Edits to a nanobody against an archaeal deoxynucleoside kinase

Target, a deoxynucleoside kinase from Candidatus Woesearchaeota archaeon: MLIYLSGPHGAGKTTLVQQLLHSNPKDLAVYPEDGFTFPKVEQPYYERLKAKLLRYYFESLDQGKQDQAGKVLLCNRCVYDSDAYINAYYSLGWINKKEKDDLQAIEELVFPSKPEAAIILNPSLGTLKKQLHHRWNQGTIKWNEENSDYLQAAHDAFQQLCQETIVSASLLYLTDETLEEKVNLIWDWLSSVRKVEKKESQCQR

Starting nanobody: EVQLVESGGGVVQPGGSLRLSCVASRIIVSNNIMAWYRQTPGNQRDWLATITATGTIRYADSVKGRFTVSRDNAKNTVYLQMNSLRPEDTALYYCRDINYNYWGQGTLVTVSS

Co-folded model of the target and the binder:
């Protein structure tokens, strides 16, 4: 069963994945972040979004090959991240209407169906800024991490995505819960998602 | 157009009881993780209780033993039974669907002598 973990940079996804592996290592595998080598795209905005969308497409093909019955394969980011960031960049005026429409057309061609189950990790801006501030004090500032308008636009886009996806996917939207509570909620939610998968298999018989 | 509608708030004396209700539309509460929060002016929303799709129930330490969460699947409703109420329980109480991050408008609880 493929499960995606989506959300803005600095949301704490790496720490959450590590804790999930520690809590139940037999039922969970993690898709490696370096599973494919992709060219780096240094151009901002439109070209950056396009490169990431195509990366998620190629990763999704490999993830489909590694999917195993009775196991969860946890994957970092997917087409839902593209949905959120395309809308965030458009709201900031970083891409125009034509560029947004072109990206959405590419997405429709390469993703005729979207993930059925995903976790959205979208901490409050206060929490996100605190987490990023620790990184900045270590002398590392990444792409637009200091830009409050960008952080707000990304946060809002992931929240809107979650509410727009209710009819097509089983989601779990996490914000500022403690790490322990996030892990507990994820395992309970995964149990619920597995029950639906079993019912569908039985109906086909 | 998911809607969560809280009700049952009001004024009560210390030591009293109230039962809050959260009626949901366009979701099935038994399939989702439902939670109760409260908020006092100038503060963030505090988590109180969670009931999960599998029926696992958790409480914040501040309300454990006094508050009880339950649900009625036939009515698509989640309840918060609040007993032994204290003045510090005065707040706006919210129901939340964690899966899709929907919130109700809240119901006001006032505990005053």
């Amino acid at each position: 069963m493929l499960i995606y973990l989506s959300g803005p940079h600095g949301a704490g996804k790496t720490t959450l994945v590590q804790q999930l592996l520690h809590s139940n290592p037999k039922d969970l595998a993690v898709y490696p972040e370096d599973g494919f080598t992709f060219p780096k795209v240094e151009q901002p905005y439109y070209e950056r979004l396009k490169a990431k969308l195509l990366r998620y497409y190629f990763e999704s093909l490999d993830q489909g090959k590694q999917d195993q019955a009775g196991k969860v394969l946890l994957c970092n980011r997917c087409v839902y991240d593209s949905d959120a960031y395309i809308n965030a960049y458009y709201s900031l005026g970083w891409i125009n209407k034509k560029e947004k429409d072109d990206l959405q057309a590419i997405e429709e061609l390469v993703f005729p169906s979207k993930p059925e189950a995903a976790i959205i990790l979208n901490p409050s801006l206060g929490t996100l800024k605190k987490q990023l501030h620790h990184r900045w004090n270590q002398g590392t500032i990444k792409w637009n991490e200091e830009n409050s308008d960008y952080l707000q636009a990304a946060h809002d886009a992931f929240q809107q995505l979650c509410q727009e996806t209710i009819v097509s996917a089983s989601l779990l939207y996490l914000t500022d819960e403690t790490l322990e509570e996030k892990v507990n909620l994820i395992w309970d939610w995964l149990s619920s998602v597995r029950k639906v998968e079993k019912k569908e298999s039985q109906c086909q018989r | 157009e998911v809607q969560l509608v809280e009700s049952g708030g009001g004024v009560v004396q210390p030591g009293g009881s109230l039962r809050l209700s959260c009626v949901a539309s366009r979701i099935i509460v038994s399939n989702n993780i439902m939670a109760w929060y409260r908020q006092t002016p100038g503060n963030q929303r505090d988590w109180l209780a969670t009931i999960t799709a599998t029926g696992t129930i958790r409480y914040a330490d501040s309300v454990k033993g006094r508050f009880t969460v339950s649900r009625d699947n036939a009515k698509n409703t989640v309840y918060l039974q609040m007993n032994s109420l204290r003045p510090e329980d005065t707040a706006l109480y919210y129901c939340r669907d964690i899966n899709y991050n929907y919130w109700g408008q809240g119901t006001l609880v006032t505990v005053s002598s």

The modelled site centered on the target's L171–L174 strand, with C162, Q163 and I166 on one side and the acidic stretch from D176 to D188 on the other. The nanobody's CDR3 ran along the strand, while CDR1 and CDR2 met the helix bearing N184, L185 and D188. Both chains are numbered sequentially, without an antibody numbering scheme. All structures and effects on binding were computed from a model of the interface, and none was measured. Each design was made from, and compared with, the best so far, called the working design.

The first design carried Y102W in CDR3, where the tyrosine lay against the target's Q163 and hydrogen-bonded to its backbone. The modelled interface was essentially unchanged, and the edit was not kept. Tryptophan retained the packing without the hydrogen bond, and the binder's I27 reached the target's I166. Another aromatic ring was apparently an adequate substitute.

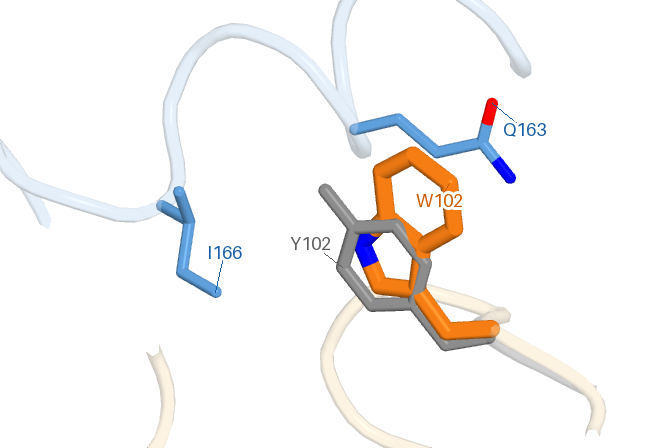
Y102W near the target's Q163 and I166, with the old side chain in gray, the new one in orange and target residues in blue. Here and below, any dashes link polar atoms that lie close in one sampled model; the text counts only contacts that most of the models share.

R96N replaced a CDR3 arginine that formed a salt bridge with the target's E177 and a hydrogen bond to the backbone of Y173. The predicted effect was strongly negative, and the nanobody could no longer be placed reliably. Asparagine is neutral and much shorter, so it probably could not serve either partner.

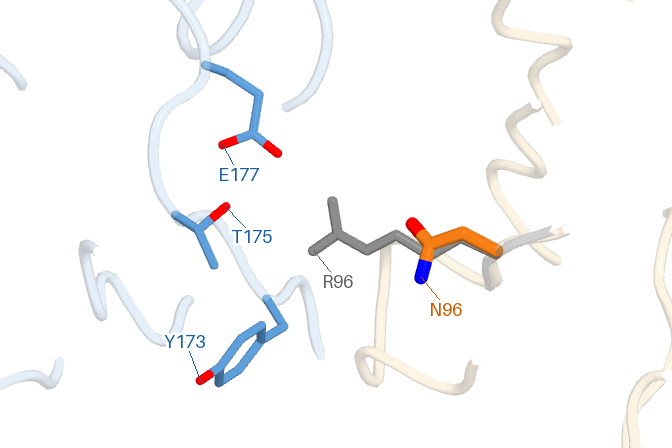
R96N overlaid on the earlier pose, with the target's Y173, T175 and E177.

The next design combined I28T, N31Y and I33S in CDR1. I28 had no stable target contact, N31 grazed S192, and I33 rested against L185. The modelled interface improved, and this became the working design. T28 still had no stable partner, Y31 only brushed S192, and S33 had little contact with L185, while the binder's N101 gained a hydrogen bond to the target's Q159. The edited residues' own contacts did not explain the gain, and no single edit could be credited.

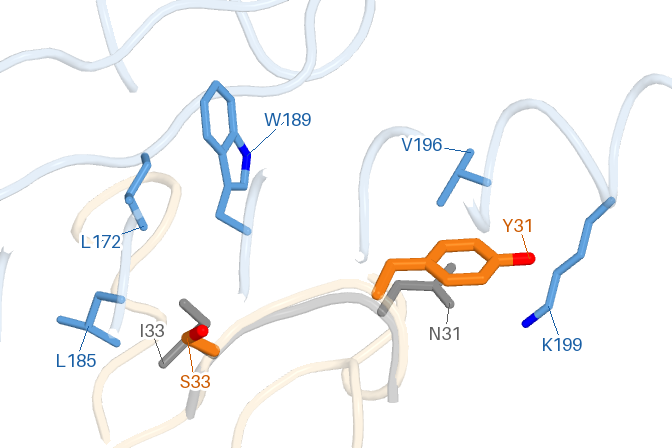
I33S and N31Y, with the target's L172, L185 and W189.

R58I, N101D and Y102W were then made together. R58 in CDR2 lay against the target's E181 and N184, forming a salt bridge with E181. N101 touched Y173 and hydrogen-bonded to Q159 and, through its backbone, to Q163, which Y102 also engaged. The result was a large predicted loss, with no dependable placement. Since Y102W alone had been neutral in the starting design, the likelier causes were the removed positive charge at 58 or the added negative one at 101.

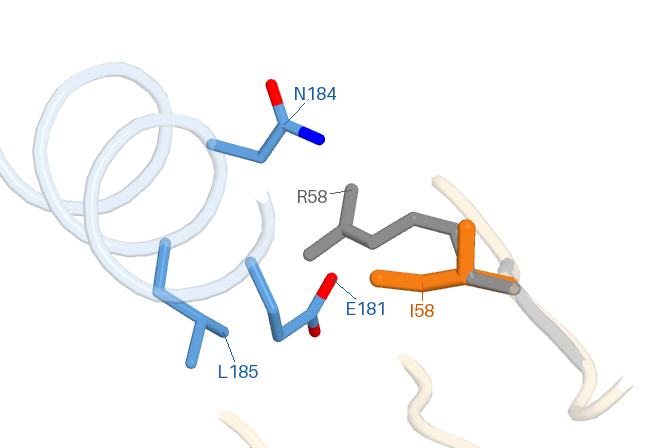
R58I overlaid on the earlier pose, with the target's E181, N184 and L185.

N99D altered a CDR3 residue that hydrogen-bonded to the backbone of the target's L171 and paired backbone to backbone with Y173. This design underperformed badly in silico and yielded no trustworthy complex. Aspartate resembles asparagine in shape, but its negative charge may have been unwelcome beside backbone carbonyls on an already acidic surface.

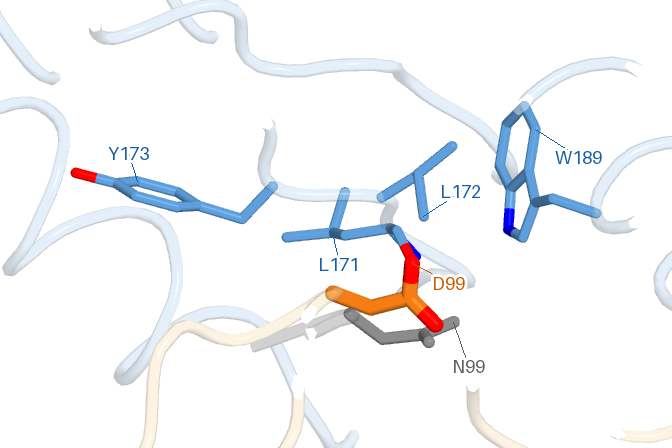
N99D overlaid on the earlier pose, with the target's L171, L172 and Y173.

Another design paired T56V in CDR2 with N101Q and Y102M. T56 hydrogen-bonded to the target's D188, N101 contacted Q159, Q163 and Y173, and Y102 lay on Q163. The modelled interface deteriorated sharply, leaving the binding mode uncertain. Valine lacks threonine's hydroxyl, glutamine moves the amide outward, and methionine has no ring, so any of the three could have contributed.

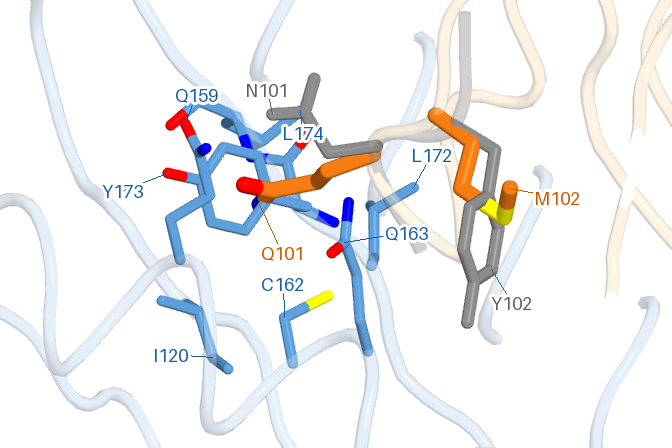
N101Q and Y102M overlaid on the earlier pose, with the target's Q159, Q163 and Y173.

Y102R put a long, charged side chain in place of the ring that met the target's Q163. A large predicted loss followed. Arginine kept both the packing and the hydrogen bond at Q163, but the binder's R96 lost its bond to Y173, I98 left L185, and N101 lost its bond to Q159. Given the tolerance for tryptophan, an aromatic residue here may have helped seat the rest of CDR3.

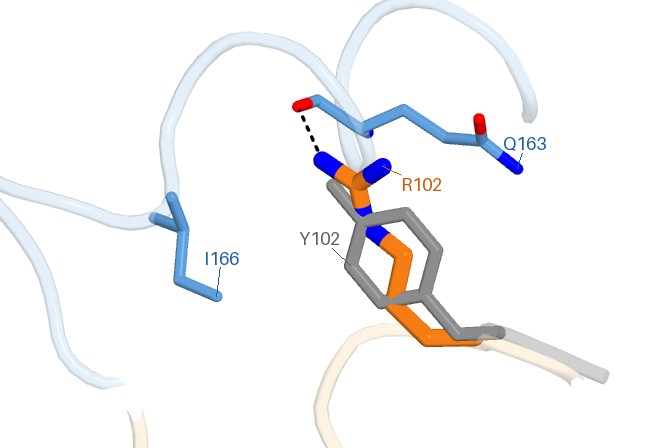
Y102R beside the target's Q163 and I166.

T52N, R58K and I98A spanned CDR2 and CDR3. T52 touched and hydrogen-bonded to the target's D188, R58 engaged E181 and N184, and I98 paired with the Y173 backbone while its side chain met L185. The predicted effect was heavily negative, and no reliable pose emerged. Lysine preserves charge but not arginine's hydrogen-bonding geometry, alanine gives up hydrophobic bulk, and asparagine repositions the polar group. These effects could not be separated.

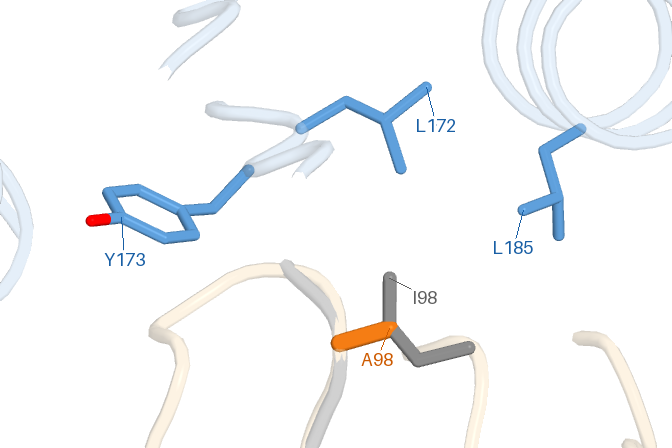
I98A overlaid on the earlier pose, with the target's L172, Y173 and L185.

N101G removed the side chain from a residue in contact with the target's Q159, Q163 and Y173. In silico, it underperformed the working design by a wide margin. Glycine only skimmed Q163 and Y173, and new framework contacts, from the binder's Y37 to E177 and Q44 to T127, did not compensate. Asparagine probably both filled the space beside Y173 and restrained the loop.

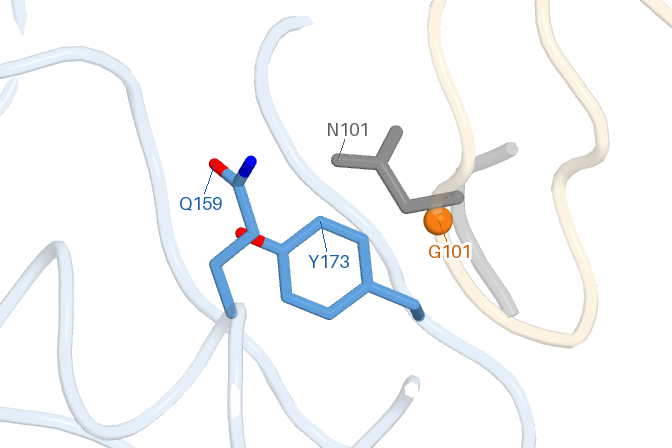
N101G with the target's Q159 and Y173.

A53V was combined with N101R and Y102W. A53 in CDR2 made only light contact with the target's D188 and S192, while N101 and Y102 held their places around Q163. The modelled interface deteriorated severely, and the nanobody's position became uncertain. All three edits added bulk. Crowding by arginine at 101 was plausible, although that edit was not tested alone.

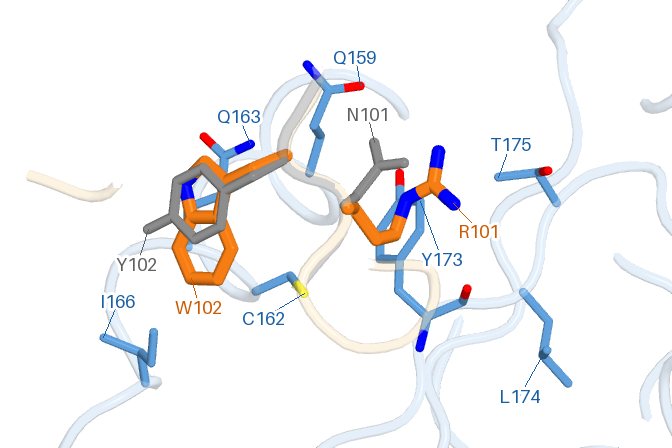
N101R and Y102W overlaid on the earlier pose, with the target's Q159, Q163 and Y173.

R26L, T52E and Y102E changed one residue in each CDR. R26 had no persistent target contact, T52 hydrogen-bonded to D188, and Y102 engaged Q163. The predicted loss was large, with no credible docking. Glutamate at 52 would have faced the like charge of D188, and all three edits made the binder more negative, which probably suited this acidic site poorly.

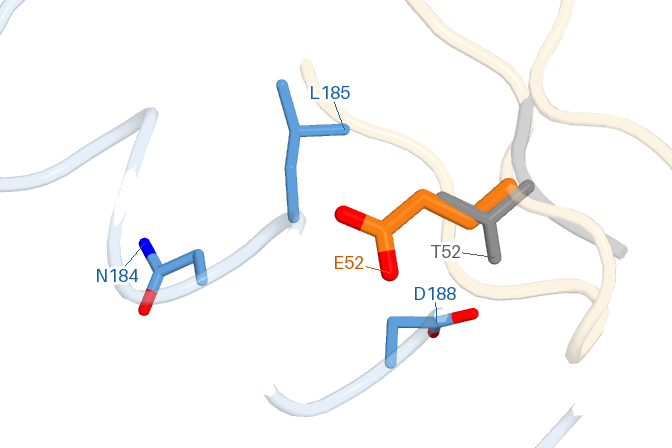
T52E overlaid on the earlier pose, with the target's N184, L185 and D188.

S33G, A53N and N101L came next. S33 lightly touched the target's L185, A53 grazed D188 and S192, and N101 contacted Q159, Q163 and Y173. The design underperformed greatly in silico and could not be positioned with confidence. Leucine is close to asparagine in size but has no side-chain hydrogen-bonding group, a possible cause alongside the extra flexibility at 33 and bulk at 53.

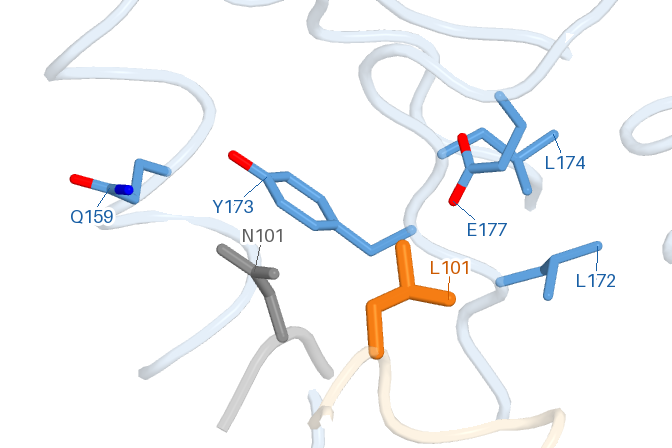
N101L with the target's Q159, Y173 and E177.

Y31F, S33I and Y100F made three positions more hydrophobic. Y31 and S33 had marginal contacts with the target's S192 and L185, respectively, whereas Y100 in CDR3 lay across C162, I166 and L171 and hydrogen-bonded to the A169 backbone. The predicted effect was strongly negative. F31 had no stable contact, I33 met W189, and F100 kept only L171, while the binder's N99 lost its backbone pairing with Y173. New contacts from Y37 to E177, W47 to E181 and R58 to D188 did not offset this. The tyrosine hydroxyl at 100 may have held CDR3 in place, but the edits were not isolated.

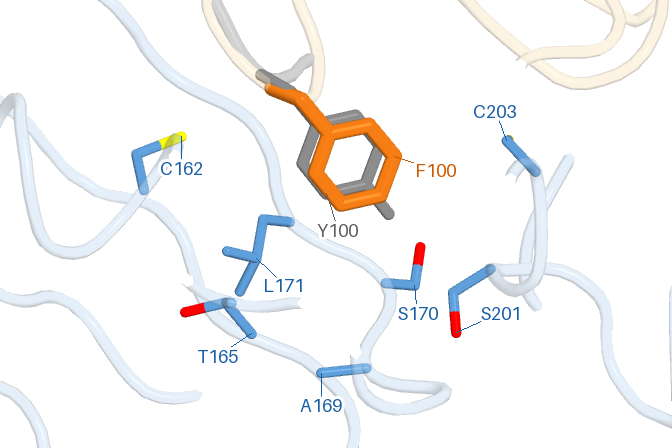
Y100F with the target's C162, A169 and L171.

Y31D, A53D and N99D introduced three aspartates. Y31 had skimmed the target's S192, A53 had skimmed D188 and S192, and N99 had bonded to the L171 and Y173 backbone. The modelled interface deteriorated drastically, with no reliable complex. N99D had done as much alone, so the contribution of the other two charges remained unknown.

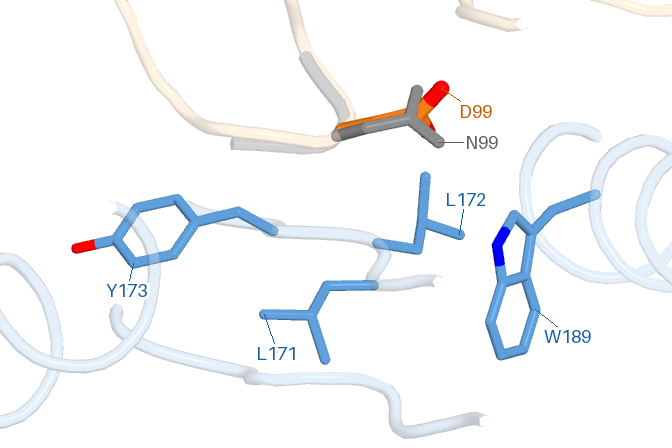
N99D overlaid on the earlier pose, with the target's L171, Y173 and W189.

N99R placed arginine at the same position, replacing the asparagine bonded to the target's L171 and Y173. This brought a predicted gain, and it became the working design. The pose shifted, and R99 only brushed I166 and L171. The binder's Y37 now touched and hydrogen-bonded to E177, and R45 hydrogen-bonded to T175, while packing of T52 on D188, I98 on L185 and Y100 on C162 was lost. Asparagine's bonds were therefore dispensable. The contrast with aspartate suggested a preference for positive charge, although R99 formed no salt bridge and may have acted through the shift.

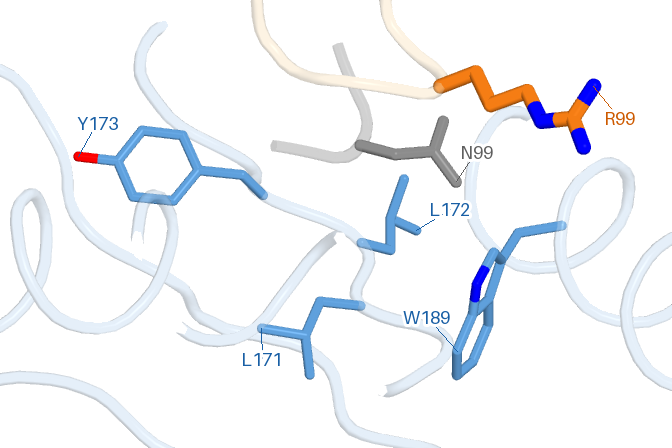
N99R with the target's L171, L172 and Y173.

This was the best design overall. It carried I28T, N31Y, I33S and N99R, had a confidently modelled interface, and far outperformed the starting nanobody in silico.

Final nanobody: EVQLVESGGGVVQPGGSLRLSCVASRITVSYNSMAWYRQTPGNQRDWLATITATGTIRYADSVKGRFTVSRDNAKNTVYLQMNSLRPEDTALYYCRDIRYNYWGQGTLVTVSS

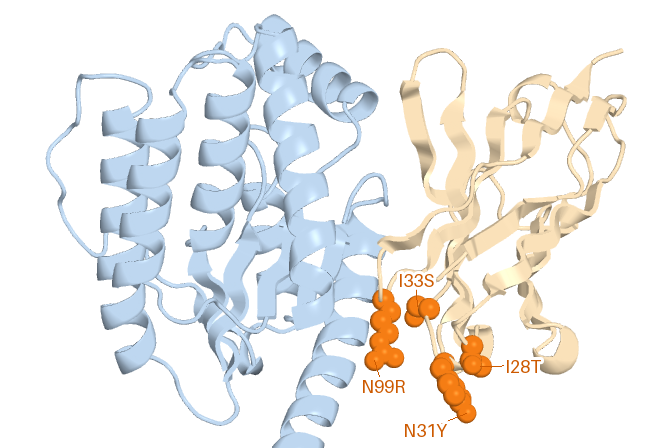
The final complex, with the target in pale blue, the nanobody in pale orange and side chains that differ from the start as orange spheres.

The predictions favored a binder that met the target's acidic stretch with arginines and hydrogen-bond donors. In the final model, R96 linked E177 with the Y173 backbone, R58 formed salt bridges with E181 and D188, and T50 hydrogen-bonded to E181. The framework carried much of the remainder: R45 engaged T175 and D176, Y37 bonded to E177, W47 covered E177, T178 and E181, and W103 lay against T175. In CDR3, N101 sat against C162 and Y173, and single edits supported arginine at 96 and 99, asparagine at 101 and an aromatic ring at 102. Support for R58, Y100 and a small residue at 33 came only from combined edits. The predictions disfavored a short neutral residue at 96, glycine at 101, arginine at 102 and added negative charge, most clearly at 99.